Q: The target is a thioesterase from Bdellovibrionales.

Its sequence: MSFKYEVVIKEHHLDSYGHVNNANYMSLYEEARWEAITSGGYGYKKVQQTGFGPVVLGAEIKFLKELKLRETITITVEMLSAEGKIFKIKQQMLKADQEVASEAIFTAGFFDLKNRKLVLPTEEWLKAIELTK

The starting minibinder, 66 residues long: GEEEARAFAERVLRQFLKSPGFAGIPSDDYFIEIEVEPSEDGSGNYEATITIRSRILQEILEELAQ

Co-folded model of the target and the binder:
């Protein structure tokens, strides 16, 4: 089961030429990820309190259909797996008719933000992203 | 067309590299690839794929492959 985040494409998502700014794919994907993480109890406030949080280390992003102004889309968030110090997050942008406009796999690590070091995910983090073993 | 799909992917890549989550990586070494292929749905459209791997991730993946 995946987390779902509904968003309407609005004018601030457009570039200076009036087209739907495709660069906002990254911002929208990130927004959905943080909504999912926050709903699991490890949002920005928890990151500030602990000093540990996620950092994106890589991405594979496919662009299939254009997003249109005032279109409502659903952005999915599915935590796939954790292996050692990394974990993968699958996301899709779905149109109202369930057509896939974009697909992405983000590879992330869990960081000690003060020391800027990659560390093993804590049980608290894994539980919040539903990757408990 | 293909050139338009590639330009689109390049704009997305620039914003991704500026995002707060990505900007926190301690290395500026990235493997970056953009692939543009004809859509499989027969529409005549093109699909762009961006692949980004930090040096840290690349090293981890190499260890796992051994």
């Amino acid at each position: 089961m995946s987390f779902k985040y509904e968003v309407v494409i609005k004018e601030h998502h457009l570039d200076s030429y009036g087209h739907v700014n495709n660069a906002n794919y990254m911002s929208l994907y990130e927004e959905a990820r943080w909504e999912a993480i926050t709903s699991g109890g490890y949002g920005y406030k928890k990151v500030q309190q602990t000093g540990f949080g996620p950092v994106v280390l890589g991405a594979e992003i496919k662009f299939l259909k254009e997003l249109k102004l005032r279109e409502t889309i659903t952005i999915t968030v599915e935590m796939l797996s954790a292996e050692g110090k990394i974990f993968k997050i699958k996301q899709q942008m779905l149109k109202a008719d369930q057509e896939v406009a974009s697909e992405a796999i983000f590879t992330a690590g869990f960081f000690d933000l003060k020391n800027r070091k990659l560390v093993l995910p804590t049980e608290e983090w894994l539980k919040a992203i539903e990757l408990t073993k | 067309g293909e050139e338009e799909a590639r330009a689109f992917a390049e704009r997305v890549l620039r914003q991704f590299l500026k995002s707060p989550g990505f900007a926190g990586i301690p290395s500026d070494d990235y493997f970056i690839e953009i692939e543009v292929e004809p859509s499989e749905d027969g529409s005549g459209n093109y699909e762009a794929t961006i692949t980004i791997r930090s040096r840290i991730l690349q090293e981890i993946l190499e260890e796992l492959a051994q």

Where does the binder sit?

A: Its second strand pairs with the edge of a target strand, from L57 to F63. Its first helix lies against target Y25, M26 and F63, and its second against target L57, I86 and T107. All structures and outcomes here are model predictions, not experimental measurements.

Q: The first candidate carries the binder swaps R11N+F22K+A23V+I52M. R11 in the first helix grazes target N22, loop residue F22 touches target V56, A23 has no steady partner, and I52 pairs with target A59. Is this harmful or helpful to the complex?

A: Neither; it is predicted to be roughly neutral, so the starting design remains the current lead. K22 loses the contact with target V56, N11 settles against target N22, and V23 brushes target P54 and V55. Small gains and losses may cancel.

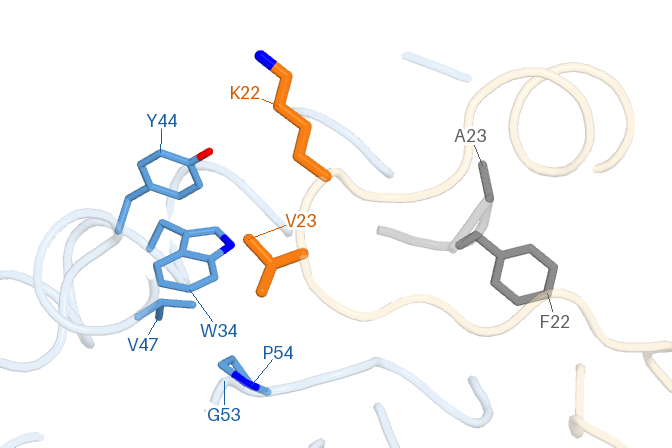
A23V and F22K near target W34, Y44, V47 and P54, with the old binder laid onto the new pose, old side chains gray, new ones orange and target residues blue. In every panel, a dashed line is a polar contact in that particular model; only those that persist from model to model count as bonds in the text.

Q: F8, in the first helix, rests against target Y25 and F63. What is the predicted binding consequence of F8L?

A: None. Leucine still reaches target F63, and binder V12 picks up target Y25, perhaps compensating for the missing ring. The swap is not kept.

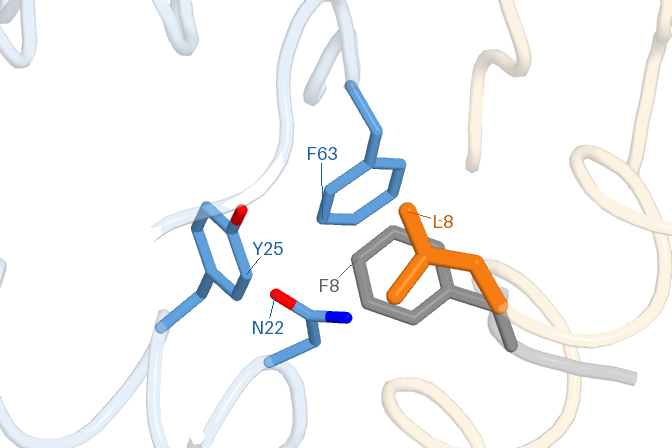
F8L beside target N22, Y25 and F63.

Q: Loop residue P20 has no steady partner, T51 and I52 lie on the pairing strand by target E60 and A59, and second-helix L64 touches target E83. Is P20Q+T51R+I52M+L64M a gain, a loss or neutral?

A: A predicted gain, and it becomes the current lead. R51 forms a salt bridge with target E60, M52 adds packing against target A59, and M64 shifts to target I86. The charge pair plausibly helps, though no swap is isolated.

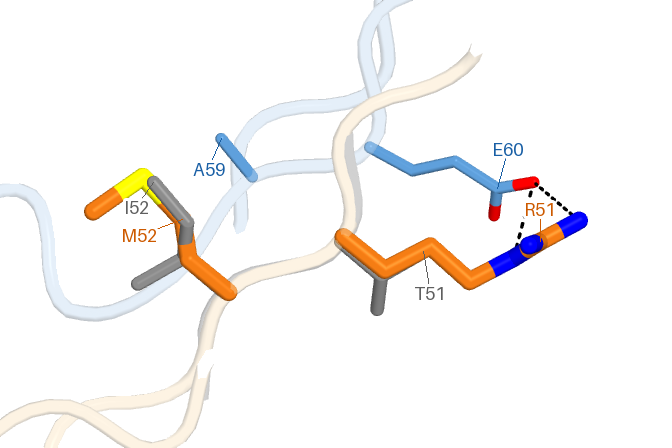
I52M and T51R with target A59 and E60.

Q: R11F+E47D+I50T+S54D replaces R11, now salt-bridged to target D15, and strand residues touching target L64, F63 and L57, respectively. Would dropping it mean missing a better binder?

A: No, drop it; predicted binding declines sharply. No reliable pose emerges, so the cause is uncertain, but more polar side chains may suit target F63 and L57 poorly.

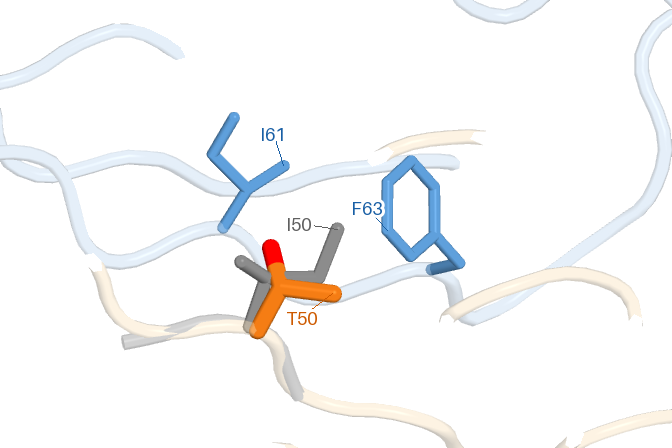
I50T with target I61 and F63.

Q: Q15 in the first helix touches target N24, R51 bridges to target E60, S54 hydrogen-bonds to target L57, and second-helix L61 grazes target I86. Is Q15F+R51H+S54P+L61M harmful or helpful?

A: Very harmful in the prediction, which cannot place the binder with confidence. Proline has neither a backbone NH nor serine's hydroxyl, so it may disrupt strand pairing, and histidine probably weakens the salt bridge.

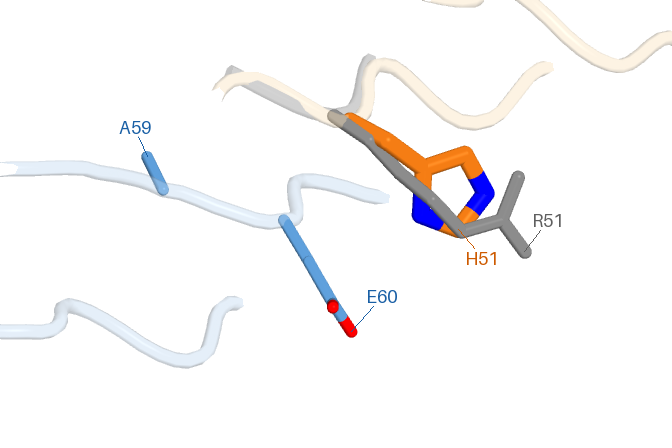
R51H with target A59 and E60.

Q: R11 bridges to target D15 and hydrogen-bonds to target N22. What verdict describes the prediction for R11T alone?

A: Decline. Threonine touches target N22 but makes neither polar interaction, which likely explains the cost in this background.

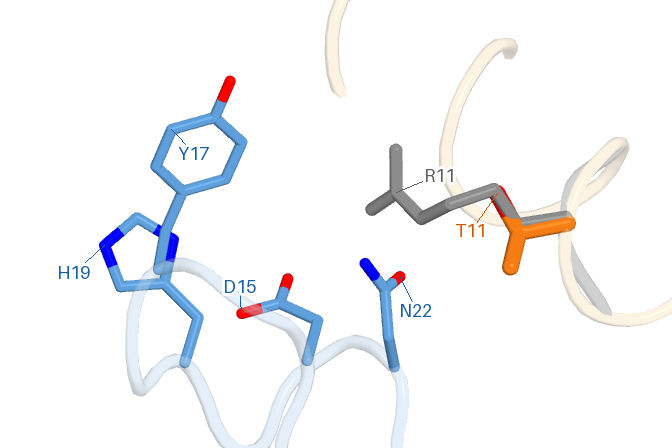
R11T near target D15, Y17, H19 and N22.

Q: First-helix V12 touches target Y25, M26 and F63, and F22 touches target V55 and V56. A23 skims target V55, as first-strand Y30 does target V56 and L57. How would you label V12I+F22K+A23I+Y30W?

A: Neutral for predicted binding, so it is not kept. W30 leans on target L57, but K22 has no steady partner and I12 loses target M26. These changes may offset each other.

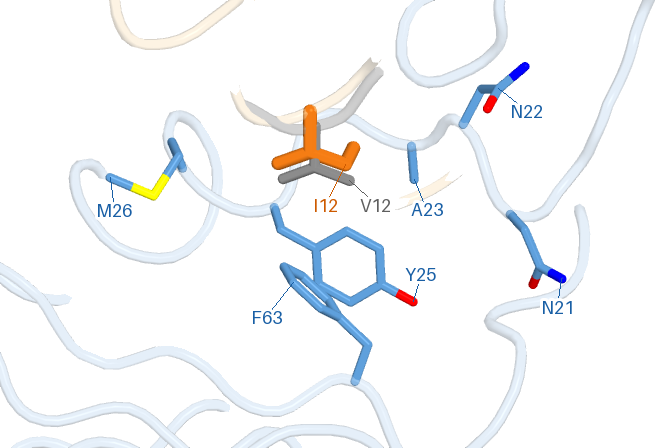
V12I among target N22, Y25, M26 and F63.

Q: R11N+A23I+G24A+Y30W changes R11, A23 and Y30 from those same contacts, plus loop residue G24, which has none. If I skip it, do I miss a better binder?

A: Yes, keep it; it is predicted to bind better and becomes the current lead. I23 nestles among target V55, F111, L113 and R116, while F22 gains target Y44 and V47. W30 meets target L57, and N11 touches target N22. Loop packing may outweigh the lost salt bridge. I23 made little contact alongside K22, so it may depend on F22 or A24.

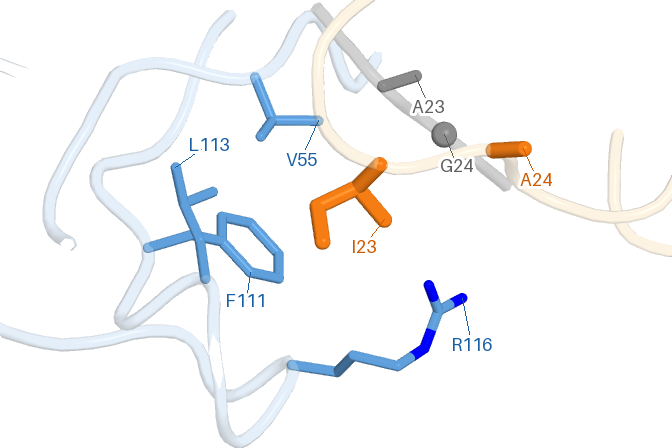
A23I and G24A with target V55, F111, L113 and R116, the old binder laid onto the new pose.

Q: N11 touches target N22, F22 sits among target W34, Y44, V47 and L113, and A48 and S54 pair with target F63 and L57. Does N11Y+F22L+A48Y+S54Y harm or help?

A: It is predicted to do great harm, leaving no dependable pose. Bulky tyrosines may crowd the paired strands, and leucine may fill the aromatic pocket less well.

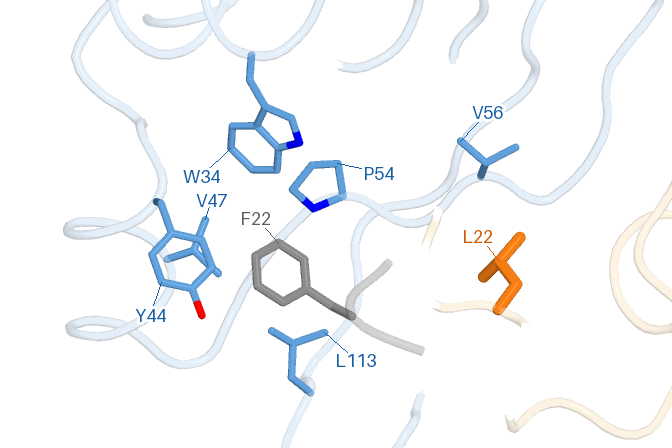
F22L near target W34, Y44, V47 and L113, the variant laid onto the earlier design's pose.

Q: E47, on the pairing strand, rests against target L64. What is predicted for E47D?

A: Decline. Aspartate still touches target L64, but distant contacts shift: F22 trades target Y44 for target P54 and V55, and I23 loses target R116. The local contacts do not explain this; aspartate's weaker preference for strands might contribute.

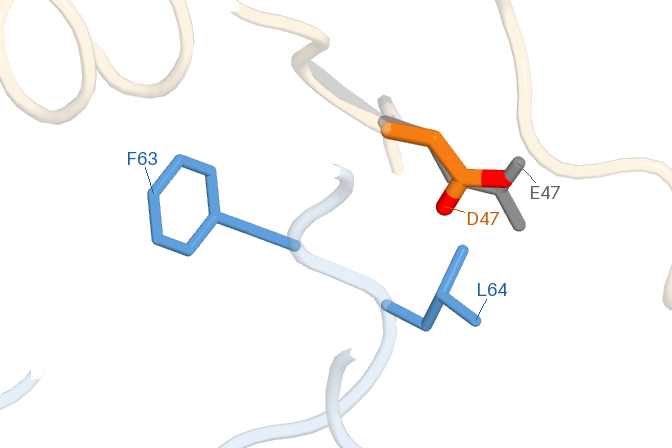
E47D beside target F63 and L64.

Q: A7 and N11 in the first helix lie by target N22, I50 pairs with target I61 and touches target F63, and M52 pairs with target A59. Is A7L+N11A+I50T+M52Y a gain, a loss or neutral?

A: A large predicted loss, with no trustworthy placement. I50T again removes hydrophobic surface beside target F63, and tyrosine may be too large at position 52, but their effects cannot be separated.

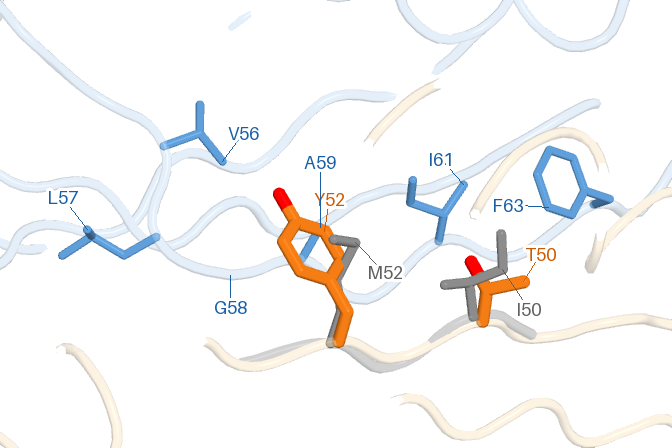
I50T and M52Y along target L57, A59, I61 and F63.

Q: A48 pairs with target F63, and R53 skims target L57 and G58. In the second helix, I56 touches target L57 and L61 grazes target I86. Would discarding A48S+R53K+I56R+L61E cost me a better binder?

A: No, discard it; modelled binding declines. S48 and K53 keep the old contacts, but R56 moves to target L118 and E61 has no steady partner. Charges may fit poorly beside this hydrophobic surface.

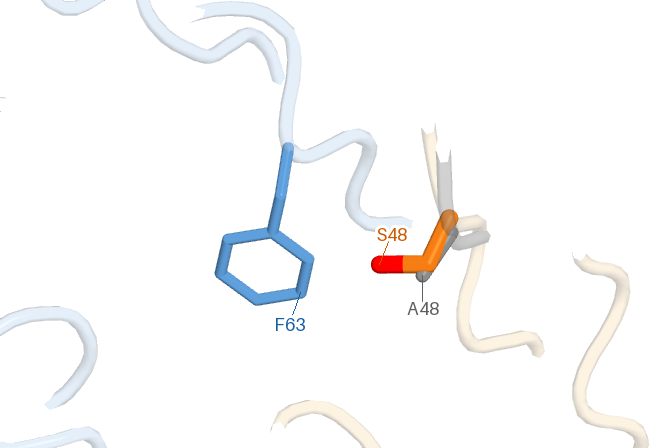
A48S with target F63.

Q: V12 touches target N22, M26 and F63, and F22 occupies its pocket by target W34 and Y44. First-strand F31 and second-helix R55 have no steady partners. Is V12I+F22K+F31T+R55K harmful or helpful?

A: Harmful, by prediction. I12 keeps its contacts, but K22 leaves the pocket and I23 loses target F111 and R116. F22K appeared in neutral candidates earlier, so it may cost more now that the loop is well seated. F31T could also affect the binder's fold.

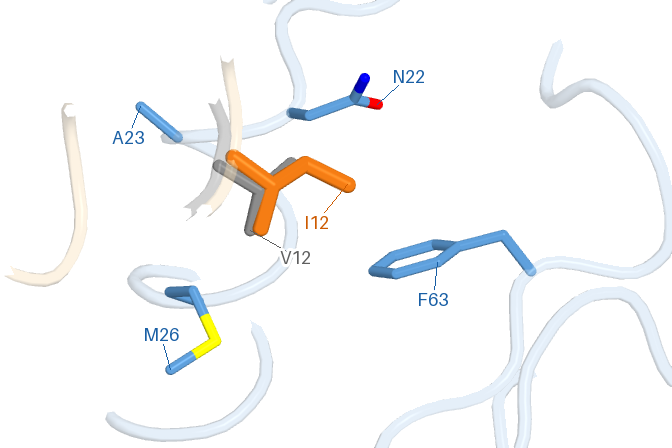
V12I with target N22, A23, M26 and F63.

Q: E33, on the first strand, makes no steady target contact. What is your prediction for E33N?

A: Improvement. This becomes the current lead. N33 has no steady target partner either, so the contacts do not explain the gain.

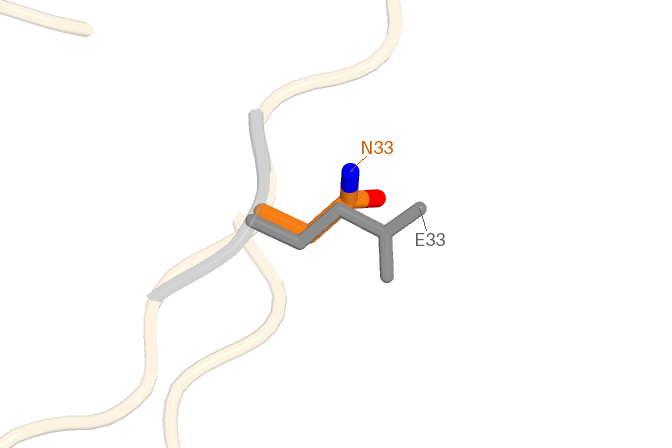
E33N, with no target residue close enough to be drawn.

Q: First-helix F16 touches target M26, A24 grazes target R116, W30 meets target L57, and I50 lies against target F63. Gain, loss or neutral for F16I+A24P+W30Y+I50R?

A: A large predicted loss, without a credible pose. Arginine brings a charge to a hydrophobic position, a plausible cause, although proline could also distort the loop.

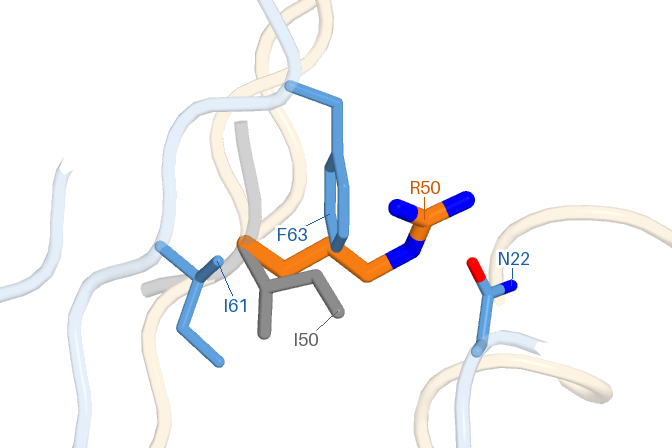
I50R near target N22, I61 and F63.

Q: R53, on the pairing strand, only brushes target L57 and G58. Would leaving out R53W mean missing a better binder?

A: No, leave it out; predicted binding falls steeply. Tryptophan brushes the same residues, and F16 even gains target V56. The contacts offer no explanation.

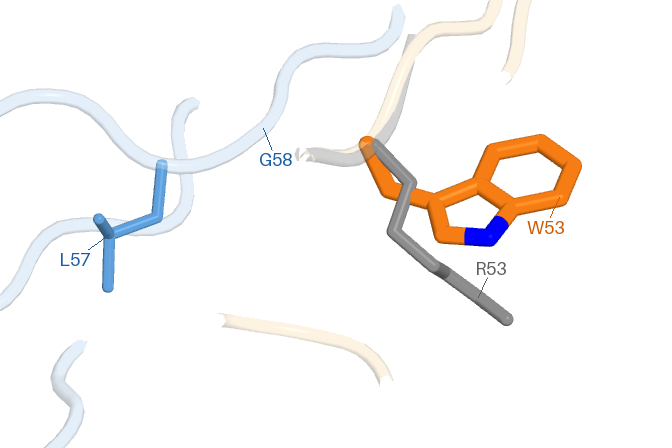
R53W beside target L57 and G58.

Q: F8 touches target N21, N22, Y25 and F63, and I50 and M52 lie against target F63 and A59. Binder L57, in the second helix, meets target L57, I86 and T107. Is F8T+I50V+M52V+L57Y harmful or helpful?

A: Very harmful, as modelled. The strands stay paired and Y57 keeps the same neighbours, but T8 retains only target F63. Lost packing or crowding by tyrosine may be responsible. The earlier neutral F8L cautions against blaming the missing ring alone.

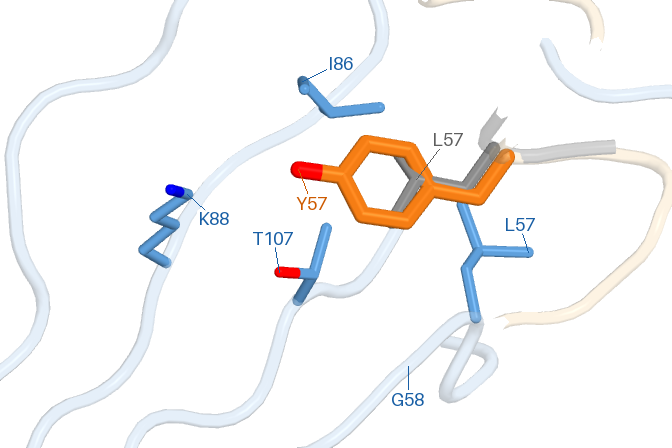
Binder L57Y among target L57, I86, K88 and T107.

Q: Which design comes out best overall?

A: The E33N candidate, carrying R11N+P20Q+A23I+G24A+Y30W+E33N+T51R+I52M+L64M relative to the start. It is predicted to bind far better than the starting design, with a confidently modelled interface.

Its sequence: GEEEARAFAENVLRQFLKSQGFIAIPSDDWFINIEVEPSEDGSGNYEATIRMRSRILQEILEEMAQ

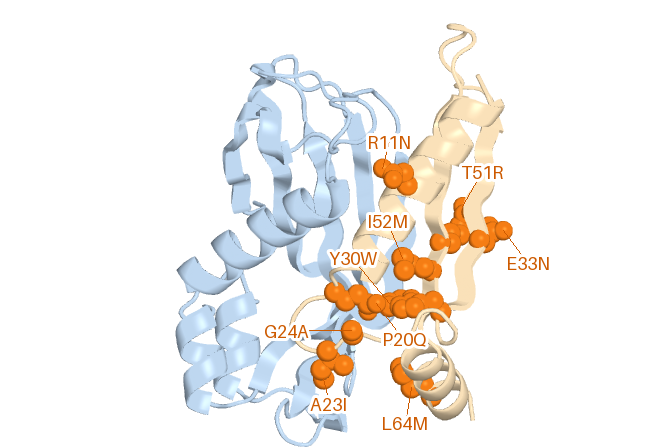
The whole final complex, with the target pale blue, the binder pale orange and side chains that differ from the start as orange spheres.

Q: What does this target want from a binder?

A: The predictions favor a strand whose positions 48, 50, 52 and 54 make backbone hydrogen bonds with target F63, I61, A59 and L57. Along it, they favor glutamate over aspartate at 47, hydrophobic I50, R51 opposite target E60, and a small serine at 54.

They also favor hydrophobic packing around that strand. Binder F8, V12 and F16 cover target Y25, M26 and F63, while binder L57 and I60 cover target I86. In the loop, aromatic F22 sits by target W34 and Y44, and branched I23 by target V55 and F111.

They disfavor polar or charged residues at 50, replacing S54, lysine at 22 once the loop is seated, and charges at 56 and 61, though all that evidence comes from combined swaps. Single swaps argue against threonine at 11 and tryptophan at 53, and for asparagine at 33, so even positions with little or no target contact can matter to predicted binding.